Substitutions in a nanobody against a plasmid maintenance system killer protein

The target, a plasmid maintenance system killer from Alphaproteobacteria (possibly one domain of it): MREFQSFDRQGWKRLEILDAAMSLADLAGLPSNRLEALKGDRAGQYSVRINQQWRICFEWAASARGPSHVEIVDYH

The starting nanobody: QVQLVESGGGLVQAGGSLRLSCAASGYTFDLPRMGWFRQAPGKEREGVAAMFNRIGYALYADSVKGRFTISRDKGKNTVYLQMDSLKPEDTATYYCAAATSPHPPDYFDQWGQGTQVTVSS

Structure prediction before any mutation:
Amino acid sequence: MREFQSFDRQGWKRLEILDAAMSLADLAGLPSNRLEALKGDRAGQYSVRINQQWRICFEWAASARGPSHVEIVDYH
Amino acid sequence: QVQLVESGGGLVQAGGSLRLSCAASGYTFDLPRMGWFRQAPGKEREGVAAMFNRIGYALYADSVKGRFTISRDKGKNTVYLQMDSLKPEDTATYYCAAATSPHPPDYFDQWGQGTQVTVSS
């Protein structure tokens, strides 16, 4: 399957991992995710790492069955 | 067995719009991913847009960003492709595709028969 031009295999893989997760614990259990609870202007969100530059940020309420408000963020 | 049925293709003038629809049948749970691919004569098939259905995240090819929008009916295994500002280079057979498993991240194992989109100048 061909990658979309602006999005590489690492991004597809991390989106699939996020999409498949049933809990924050699932995400934390994979060290390459580098799961973080965010602070400041993104307080209440979490991130998982795609690579050194890009992260996926999302919300996950305690009673929610999955992540919401998912976005890919340039995080230098 | 999953079946994908596309509709909405046709002939349109450059600058025009079309909306493609794809309904999946034969699957009782939400499909992990659905998307749109296209192939013009003499070219390789390329991805156009994809949706991660559970998280609601959409991806687009650079050539269509800002012009095409993928959307879905939550809970119905149906996706749409709104194509605006169409150009002659968008002329192709458009295929709906779906993944029945989340496992390979960029793999689609189910394919529709395709619908023709022709953009005239």
């Amino acid at each position: 399957m061909r990658e979309f031009q602006s999005f590489d295999r690492q991004g597809w893989k991390r989106l699939e991992i996020l999409d498949a997760a049933m809990s924050l614990a699932d995400l934390a259990g994979l060290p390459s995710n580098r799961l973080e609870a965010l602070k400041g202007d993104r307080a209440g969100q979490y991130s998982v790492r795609i690579n050194q530059q890009w992260r996926i940020c999302f919300e996950w309420a305690a009673s929610a069955r999955g992540p919401s408000h998912v976005e890919i963020v340039d995080y230098h | 067995q999953v079946q994908l049925v596309e509709s909405g293709g046709g002939l349109v003038q450059a600058g025009g719009s079309l909306r493609l629809s794809c309904a999946a049948s034969g699957y009782t749970f939400d499909l992990p991913r659905m998307g749109w691919f296209r192939q013009a004569p003499g070219k390789e098939r390329e991805g156009v847009a994809a949706m991660f259905n559970r998280i609601g995240y959409a991806l687009y090819a650079d050539s269509v960003k800002g012009r095409f929008t993928i959307s879905r009916d939550k809970g119905k295994n149906t996706v749409y492709l709104q194509m605006d500002s169409l150009k002659p280079e968008d002329t192709a057979t458009y295929y709906c595709a779906a993944a029945t498993s989340p496992h390979p991240p960029d793999y689609f194992d189910q394919w529709g028969q395709g619908t023709q989109v022709t953009v005239s100048s």

The site centres on a target helix carrying Trp12, Leu15 and Leu18 alongside the acidic Glu16 and Asp19. It is flanked by the target's N-terminal loop, including Phe4 and Phe7, and a nonpolar patch around Pro67, Val70 and Ile72. All structures and binding effects here are computed, and no design has been made or tested. Numbering is sequential along each chain, not an antibody scheme. Each step modifies the best design so far and is compared with it.

The binder's Pro32, in CDR1, only grazes the target's Asp19. What does Pro32His do?

Prediction: Affinity is expected to stay about the same, and proline remains. Histidine also just brushes Asp19, so the position seems peripheral.

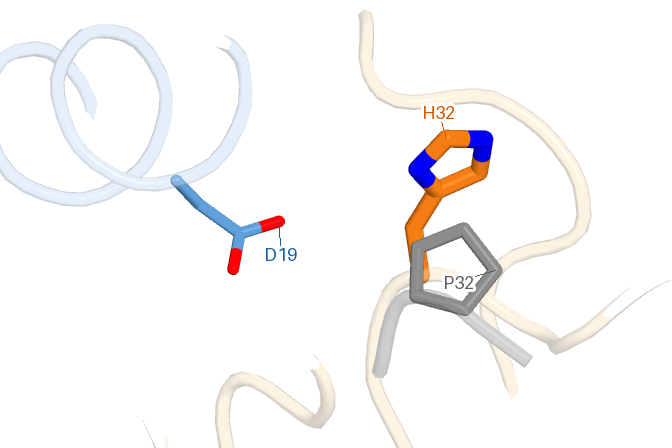
Pro32His beside Asp19, with the old side chain gray, the new one orange and target residues blue. Dashes in these pictures mark polar contacts in a single prediction; the discussion ignores those that don't recur across predictions.

In CDR2, Ile55 rests against the target's Leu18, Asp19, Pro67 and Val70, and its backbone hydrogen-bonds to Asp19. How does Ile55Thr fare?

Prediction: It is predicted to bind about as tightly, so isoleucine stays. Threonine keeps those contacts and adds a side-chain hydrogen bond to Asp19, which may just offset its smaller nonpolar surface.

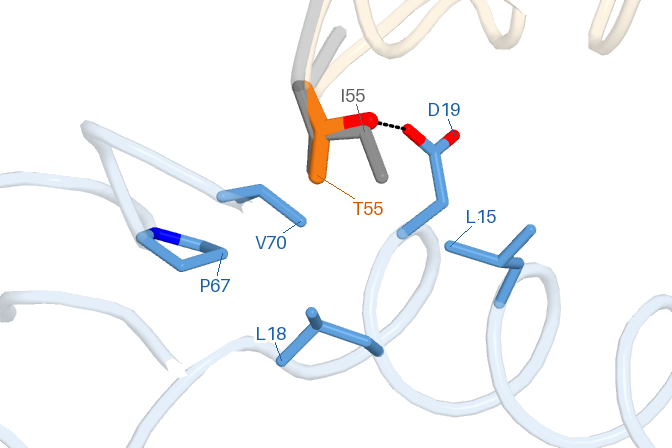
Ile55Thr among the target's Leu15, Leu18, Asp19, Pro67 and Val70.

Phe108, in CDR3, lies against the target's Trp12. What follows from Phe108Tyr?

Prediction: No real change in affinity is expected, and it is not kept. The binder shifts, and tyrosine leaves Trp12 to hydrogen-bond with the target's Glu16. The binder's Arg33 gains a salt bridge to Asp19 while Phe52 loses Trp12, so gains and losses may cancel.

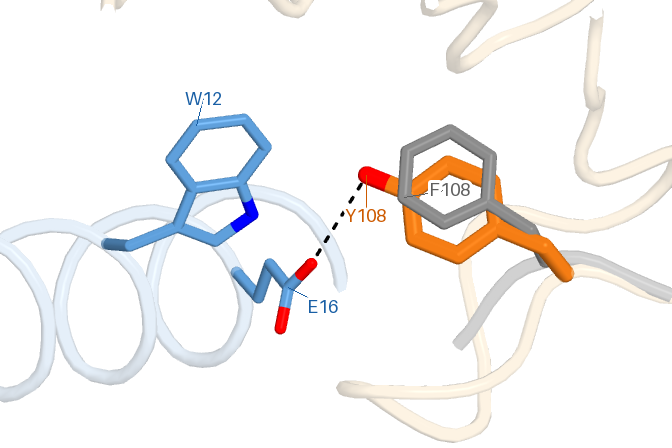
Phe108Tyr near the target's Trp12 and Glu16, with the old binder laid onto the new pose.

Phe52, in CDR2, covers the target's Trp12, Leu15, Glu16 and Asp19, and Ile55 sits by Leu18 and Val70. What happens with Phe52Tyr and Ile55Met together?

Prediction: The pair is expected to reduce affinity and is dropped. The variant cannot be placed reliably on the target, so there are no contacts to show which substitution is responsible.

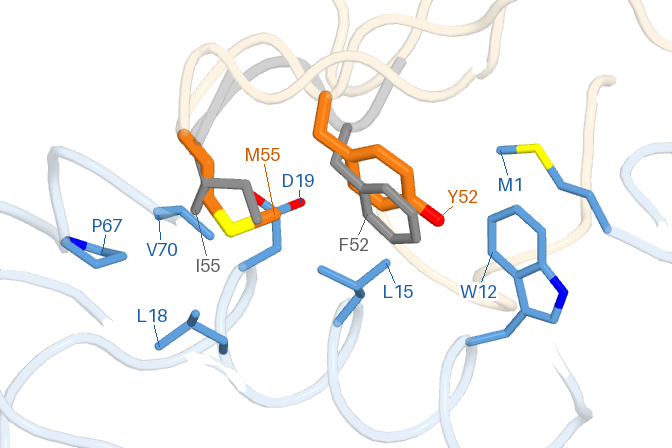
Phe52Tyr and Ile55Met, with target residues including Trp12, Leu15, Leu18 and Asp19.

Pro102 and His103, in CDR3, each skim the target's Glu16. What comes of Pro102Thr with His103Gly?

Prediction: Modelled binding is much the same, and neither is retained. Thr102 makes no consistent contact and Gly103 remains marginal. The binder's Arg33 pairs with Glu16 as Pro105 loses touch with it, apparently an even trade.

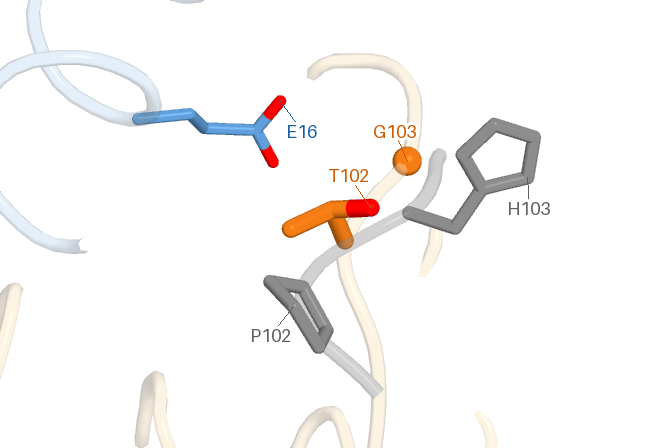
Pro102Thr and His103Gly near the target's Glu16, with the old binder laid onto the new pose.

Asp106, in CDR3, contacts the target's Met1 and Trp12 and forms a salt bridge with Arg9, while Pro102 is at the fringe of Glu16. What about Pro102Ser with Asp106Gly?

Prediction: Affinity is expected to hold level, and the best design so far stands. Ser102 has no lasting contact, and Gly106 gives up the salt bridge. The binder's Arg33 forms one with Glu16, which may compensate.

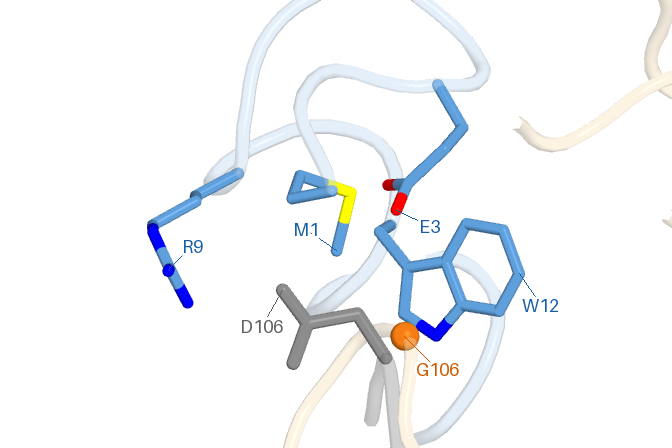
Asp106Gly with the target's Met1, Glu3, Arg9 and Trp12.

Pro105, in CDR3, presses on the target's Trp12, Lys13 and Glu16. What is the effect of Pro105Gly?

Prediction: This variant is predicted to bind more tightly and becomes the best design so far. The Gly105 backbone hydrogen-bonds to Glu16, the binder's Pro104 settles on Glu16 and Ile17, and its Arg33 pairs with Asp19. Glycine has the backbone NH that proline lacks, and its flexibility probably lets the loop fit the helix.

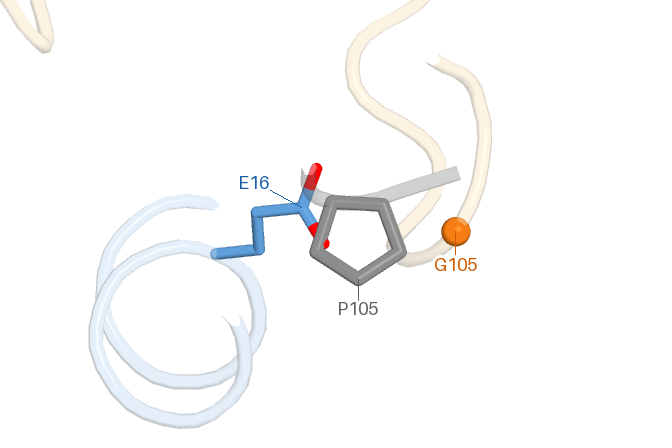
Pro105Gly beside the target's Glu16, with the old binder laid onto the new pose.

Ala50, in CDR2, now touches the target's Phe7 and Trp12, and Ile55 touches Asp19, Pro67 and Val70. How do Ala50Ile and Ile55Tyr do together?

Prediction: They are expected to reduce affinity sharply and are discarded. No dependable binding arrangement emerges. Both add bulk, so crowding is plausible, but neither can be singled out.

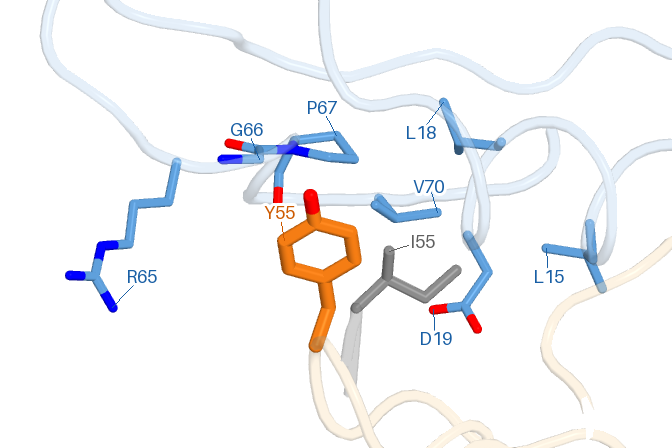
Ile55Tyr near the target's Leu18, Asp19, Pro67 and Val70, with the variant laid onto the earlier design's pose.

Phe52 still spans the target's Trp12, Leu15, Glu16 and Asp19. What does Phe52Leu do?

Prediction: The variant is predicted to bind far more weakly, so phenylalanine stays. Leucine holds Trp12 and Leu15 but loses Glu16 and Asp19. A broad, flat ring probably covers this helix face better than a branched chain.

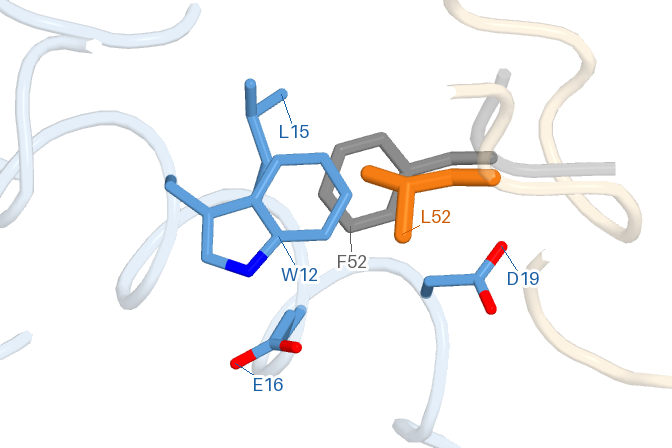
Phe52Leu against the target's Trp12, Leu15, Glu16 and Asp19.

The methyl group of Ala50 sits against the target's Phe7 and Trp12. How does Ala50Ser compare?

Prediction: It is expected to reduce affinity and is set aside. The binder shifts, serine meets Phe4 and Trp12, and the salt bridge from the binder's Arg33 to Asp19 disappears. A hydroxyl may be poorly accommodated among these aromatic rings.

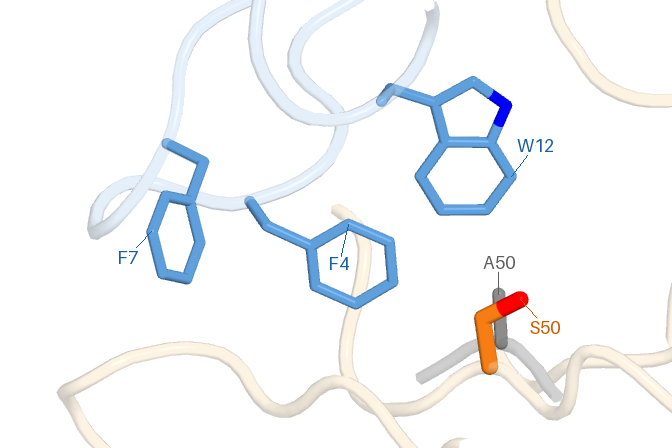
Ala50Ser among the target's Phe4, Phe7 and Trp12.

With Phe52 lying across the target's helix from Trp12 to Asp19, what happens with Phe52Tyr alone?

Prediction: Much weaker binding is predicted, and it is rejected. The model finds no trustworthy placement, so the cause is uncertain, though the ring's tip may have neither room nor a partner for a hydroxyl. This substitution could also account for the earlier result with Ile55Met.

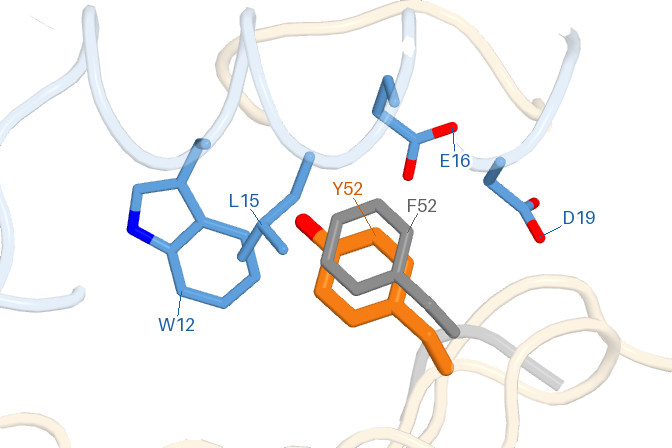
Phe52Tyr with the target's Trp12, Leu15, Glu16 and Asp19.

Tyr57, in CDR2, lies on the target's Leu15, Val70 and Ile72, while Tyr107, in CDR3, hardly reaches Phe4. What results from Tyr57Trp with Tyr107Leu?

Prediction: A large loss of affinity is expected, and both tyrosines remain. The position of this variant on the target is uncertain. Tryptophan may be too large for the patch, but its effect cannot be separated from that of Leu107.

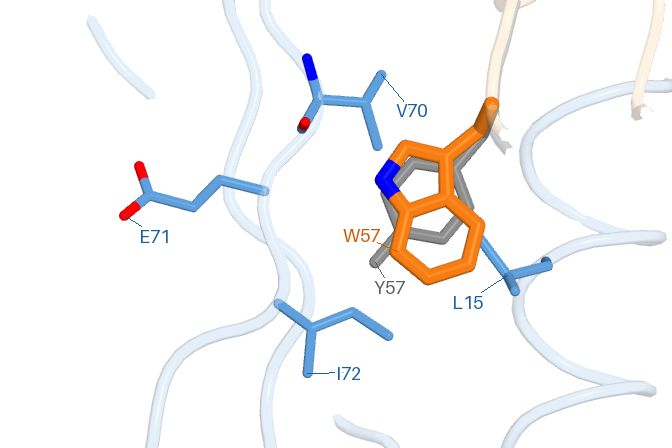
Tyr57Trp near the target's Leu15, Val70, Glu71 and Ile72.

Ile55 contacts the target's Asp19, Pro67 and Val70, with a backbone hydrogen bond to Asp19. What does its isomer do, in Ile55Leu?

Prediction: Leucine is expected to enhance affinity and is carried forward. The hydrogen bond goes, but the side chain adds the target's Leu15 and Leu18 to its contacts. Branching farther from the backbone likely lets it fill this nonpolar hollow better.

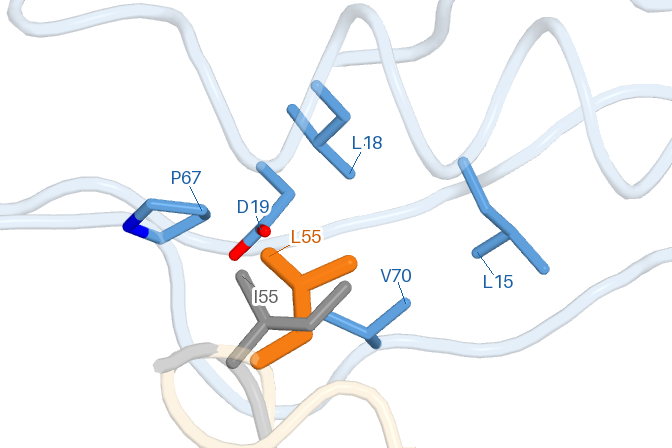
Ile55Leu among the target's Leu15, Leu18, Asp19, Pro67 and Val70.

Leu55 now touches the target's Leu15, Leu18, Asp19, Pro67 and Val70. How does Leu55Phe fare?

Prediction: It is predicted to bind more weakly, so leucine stays. The ring loses Pro67 while keeping the other contacts, which suggests that shape matters more here than added nonpolar bulk.

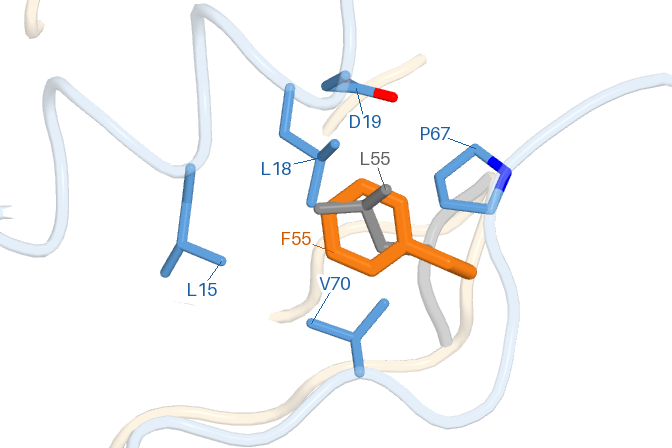
Leu55Phe among the target's Leu15, Leu18, Asp19, Pro67 and Val70.

In CDR3, Pro104 rests on the target's Glu16 and Ala20, and Asp106 now only brushes Glu16. What comes of Pro104Ala with Asp106Arg?

Prediction: Together they are expected to enhance affinity, and both are kept. The Ala104 backbone hydrogen-bonds to Glu16. Arg106 lies along the target's Phe4 and Trp12, forms a salt bridge with Glu3, and hydrogen-bonds to the backbones of Phe4 and Phe7. These gains seem to outweigh its closeness to the target's positive Arg9, though either substitution may contribute.

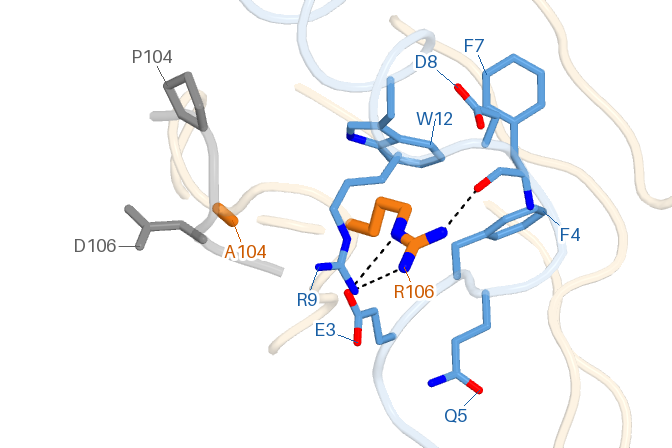
Pro104Ala and Asp106Arg, with target residues including Glu3, Phe4, Phe7, Arg9 and Trp12, and the old binder laid onto the new pose.

Tyr57 touches the target's Leu15, Val70, Glu71 and Ile72, and Pro102 still only skims Glu16. What about Tyr57Phe with Pro102Arg?

Prediction: The variant is predicted to bind more tightly and becomes the best design so far. Phe57 keeps the same neighbours, so the hydroxyl appears dispensable, and Arg102 forms a salt bridge with the target's Asp19. That charge pair is a plausible reason, but neither substitution is tried alone.

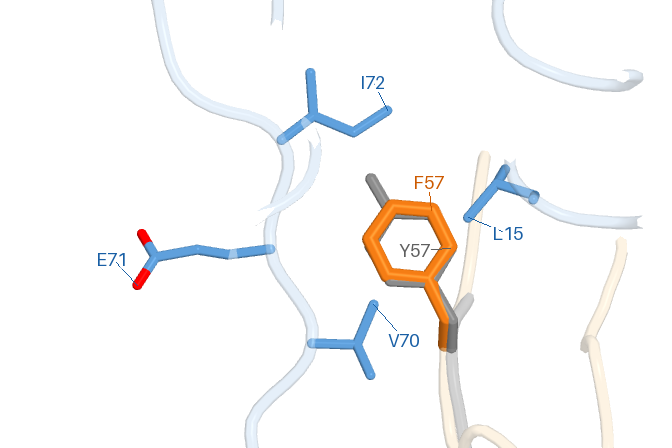
Tyr57Phe against the target's Leu15, Val70, Glu71 and Ile72.

Arg102 pairs with the target's Asp19, and Arg106 engages Glu3, Phe4, Phe7 and Trp12. What happens with Arg102Tyr and Arg106Glu?

Prediction: Affinity is expected to fall steeply, and both arginines stay. Tyr102 merely leans on Asp19 and Ala20, and Glu106 on Met1 and Trp12. Losing the salt bridges and the hydrogen bonds to the target's loop probably explains it, although each substitution's share is unknown.

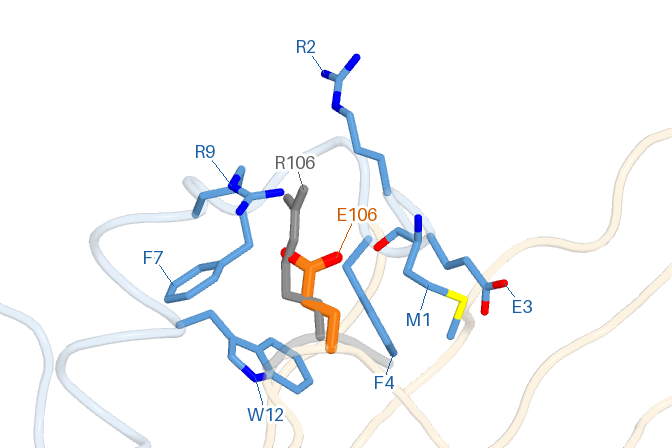
Arg106Glu with target residues including Met1, Glu3, Phe4, Arg9 and Trp12.

The backbone of Gly105 hydrogen-bonds to the target's Trp12 and Glu16. What does Gly105Tyr do?

Prediction: Weaker binding is predicted, so glycine remains. Tyrosine reaches the target's Lys13, Glu16 and the backbone of Arg9, but the backbone hydrogen bonds of binder residues 104 and 105 are lost. As with proline, a side chain here seems to hinder the loop's close approach.

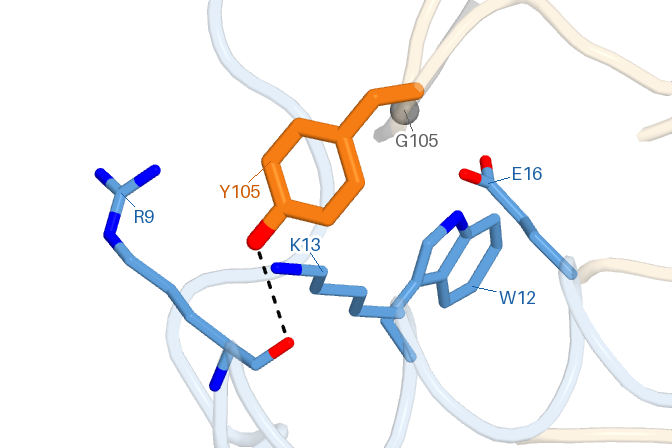
Gly105Tyr near the target's Arg9, Trp12, Lys13 and Glu16.

Phe52 now rests on the target's Trp12, Leu15 and Asp19. How does Phe52Ile compare?

Prediction: It is predicted to bind much more weakly and is not kept. Isoleucine loses Trp12, and the binder's Arg33 loses its salt bridge to Asp19. Taken with leucine and tyrosine, this suggests a spot closely matched to an unsubstituted phenyl ring.

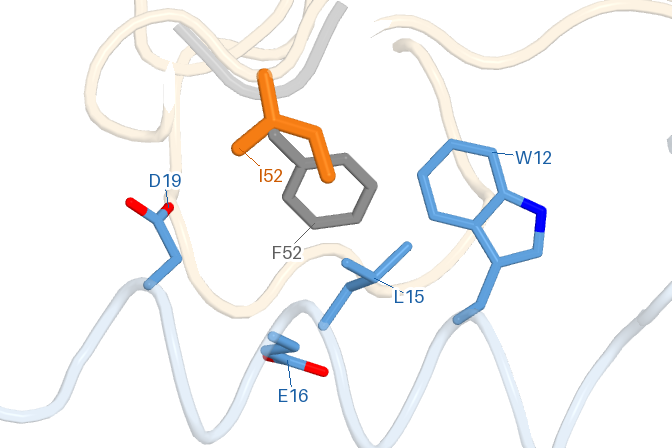
Phe52Ile against the target's Trp12, Leu15, Glu16 and Asp19.

The best design overall carries Ile55Leu, Tyr57Phe, Pro102Arg, Pro104Ala, Pro105Gly and Asp106Arg. It is predicted to bind far more tightly than the starting nanobody, with a confidently modelled interface.

Its sequence: QVQLVESGGGLVQAGGSLRLSCAASGYTFDLPRMGWFRQAPGKEREGVAAMFNRLGFALYADSVKGRFTISRDKGKNTVYLQMDSLKPEDTATYYCAAATSRHAGRYFDQWGQGTQVTVSS

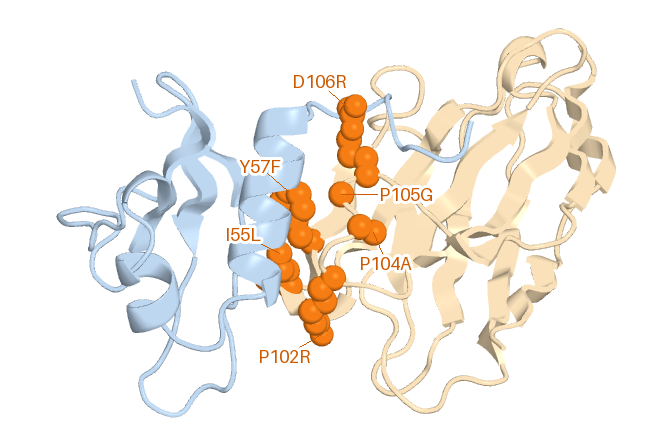
The final complex, with the target pale blue, the binder pale orange and the side chains that differ from the start as orange spheres.

The predictions favor a closely fitted nonpolar CDR2. That means phenylalanine at binder position 52 over the target's Trp12 and Leu15, leucine at 55 between Leu18, Pro67 and Val70, a small nonpolar alanine at 50, and a ring such as phenylalanine at 57 against Val70 and Ile72. The binder's Arg54 anchors this loop throughout the designs kept at start and finish, through hydrogen bonds to the target's backbone.

Around that core, they favor positive charge facing the target's acids: binder Arg33 at Glu16 and Asp19, Arg102 at Asp19, and Arg106 at Glu3. They also favor glycine at 105, with alanine at 104, so that the CDR3 backbone can hydrogen-bond to the helix. The support for 57, 102, 104 and 106 comes from paired substitutions.

They argue against tyrosine, leucine or isoleucine at 52, serine at 50, phenylalanine at 55, proline or tyrosine at 105, and removing the arginines at 102 and 106 together. Added bulk at 50 or 57 is also suspect, though seen only alongside other changes.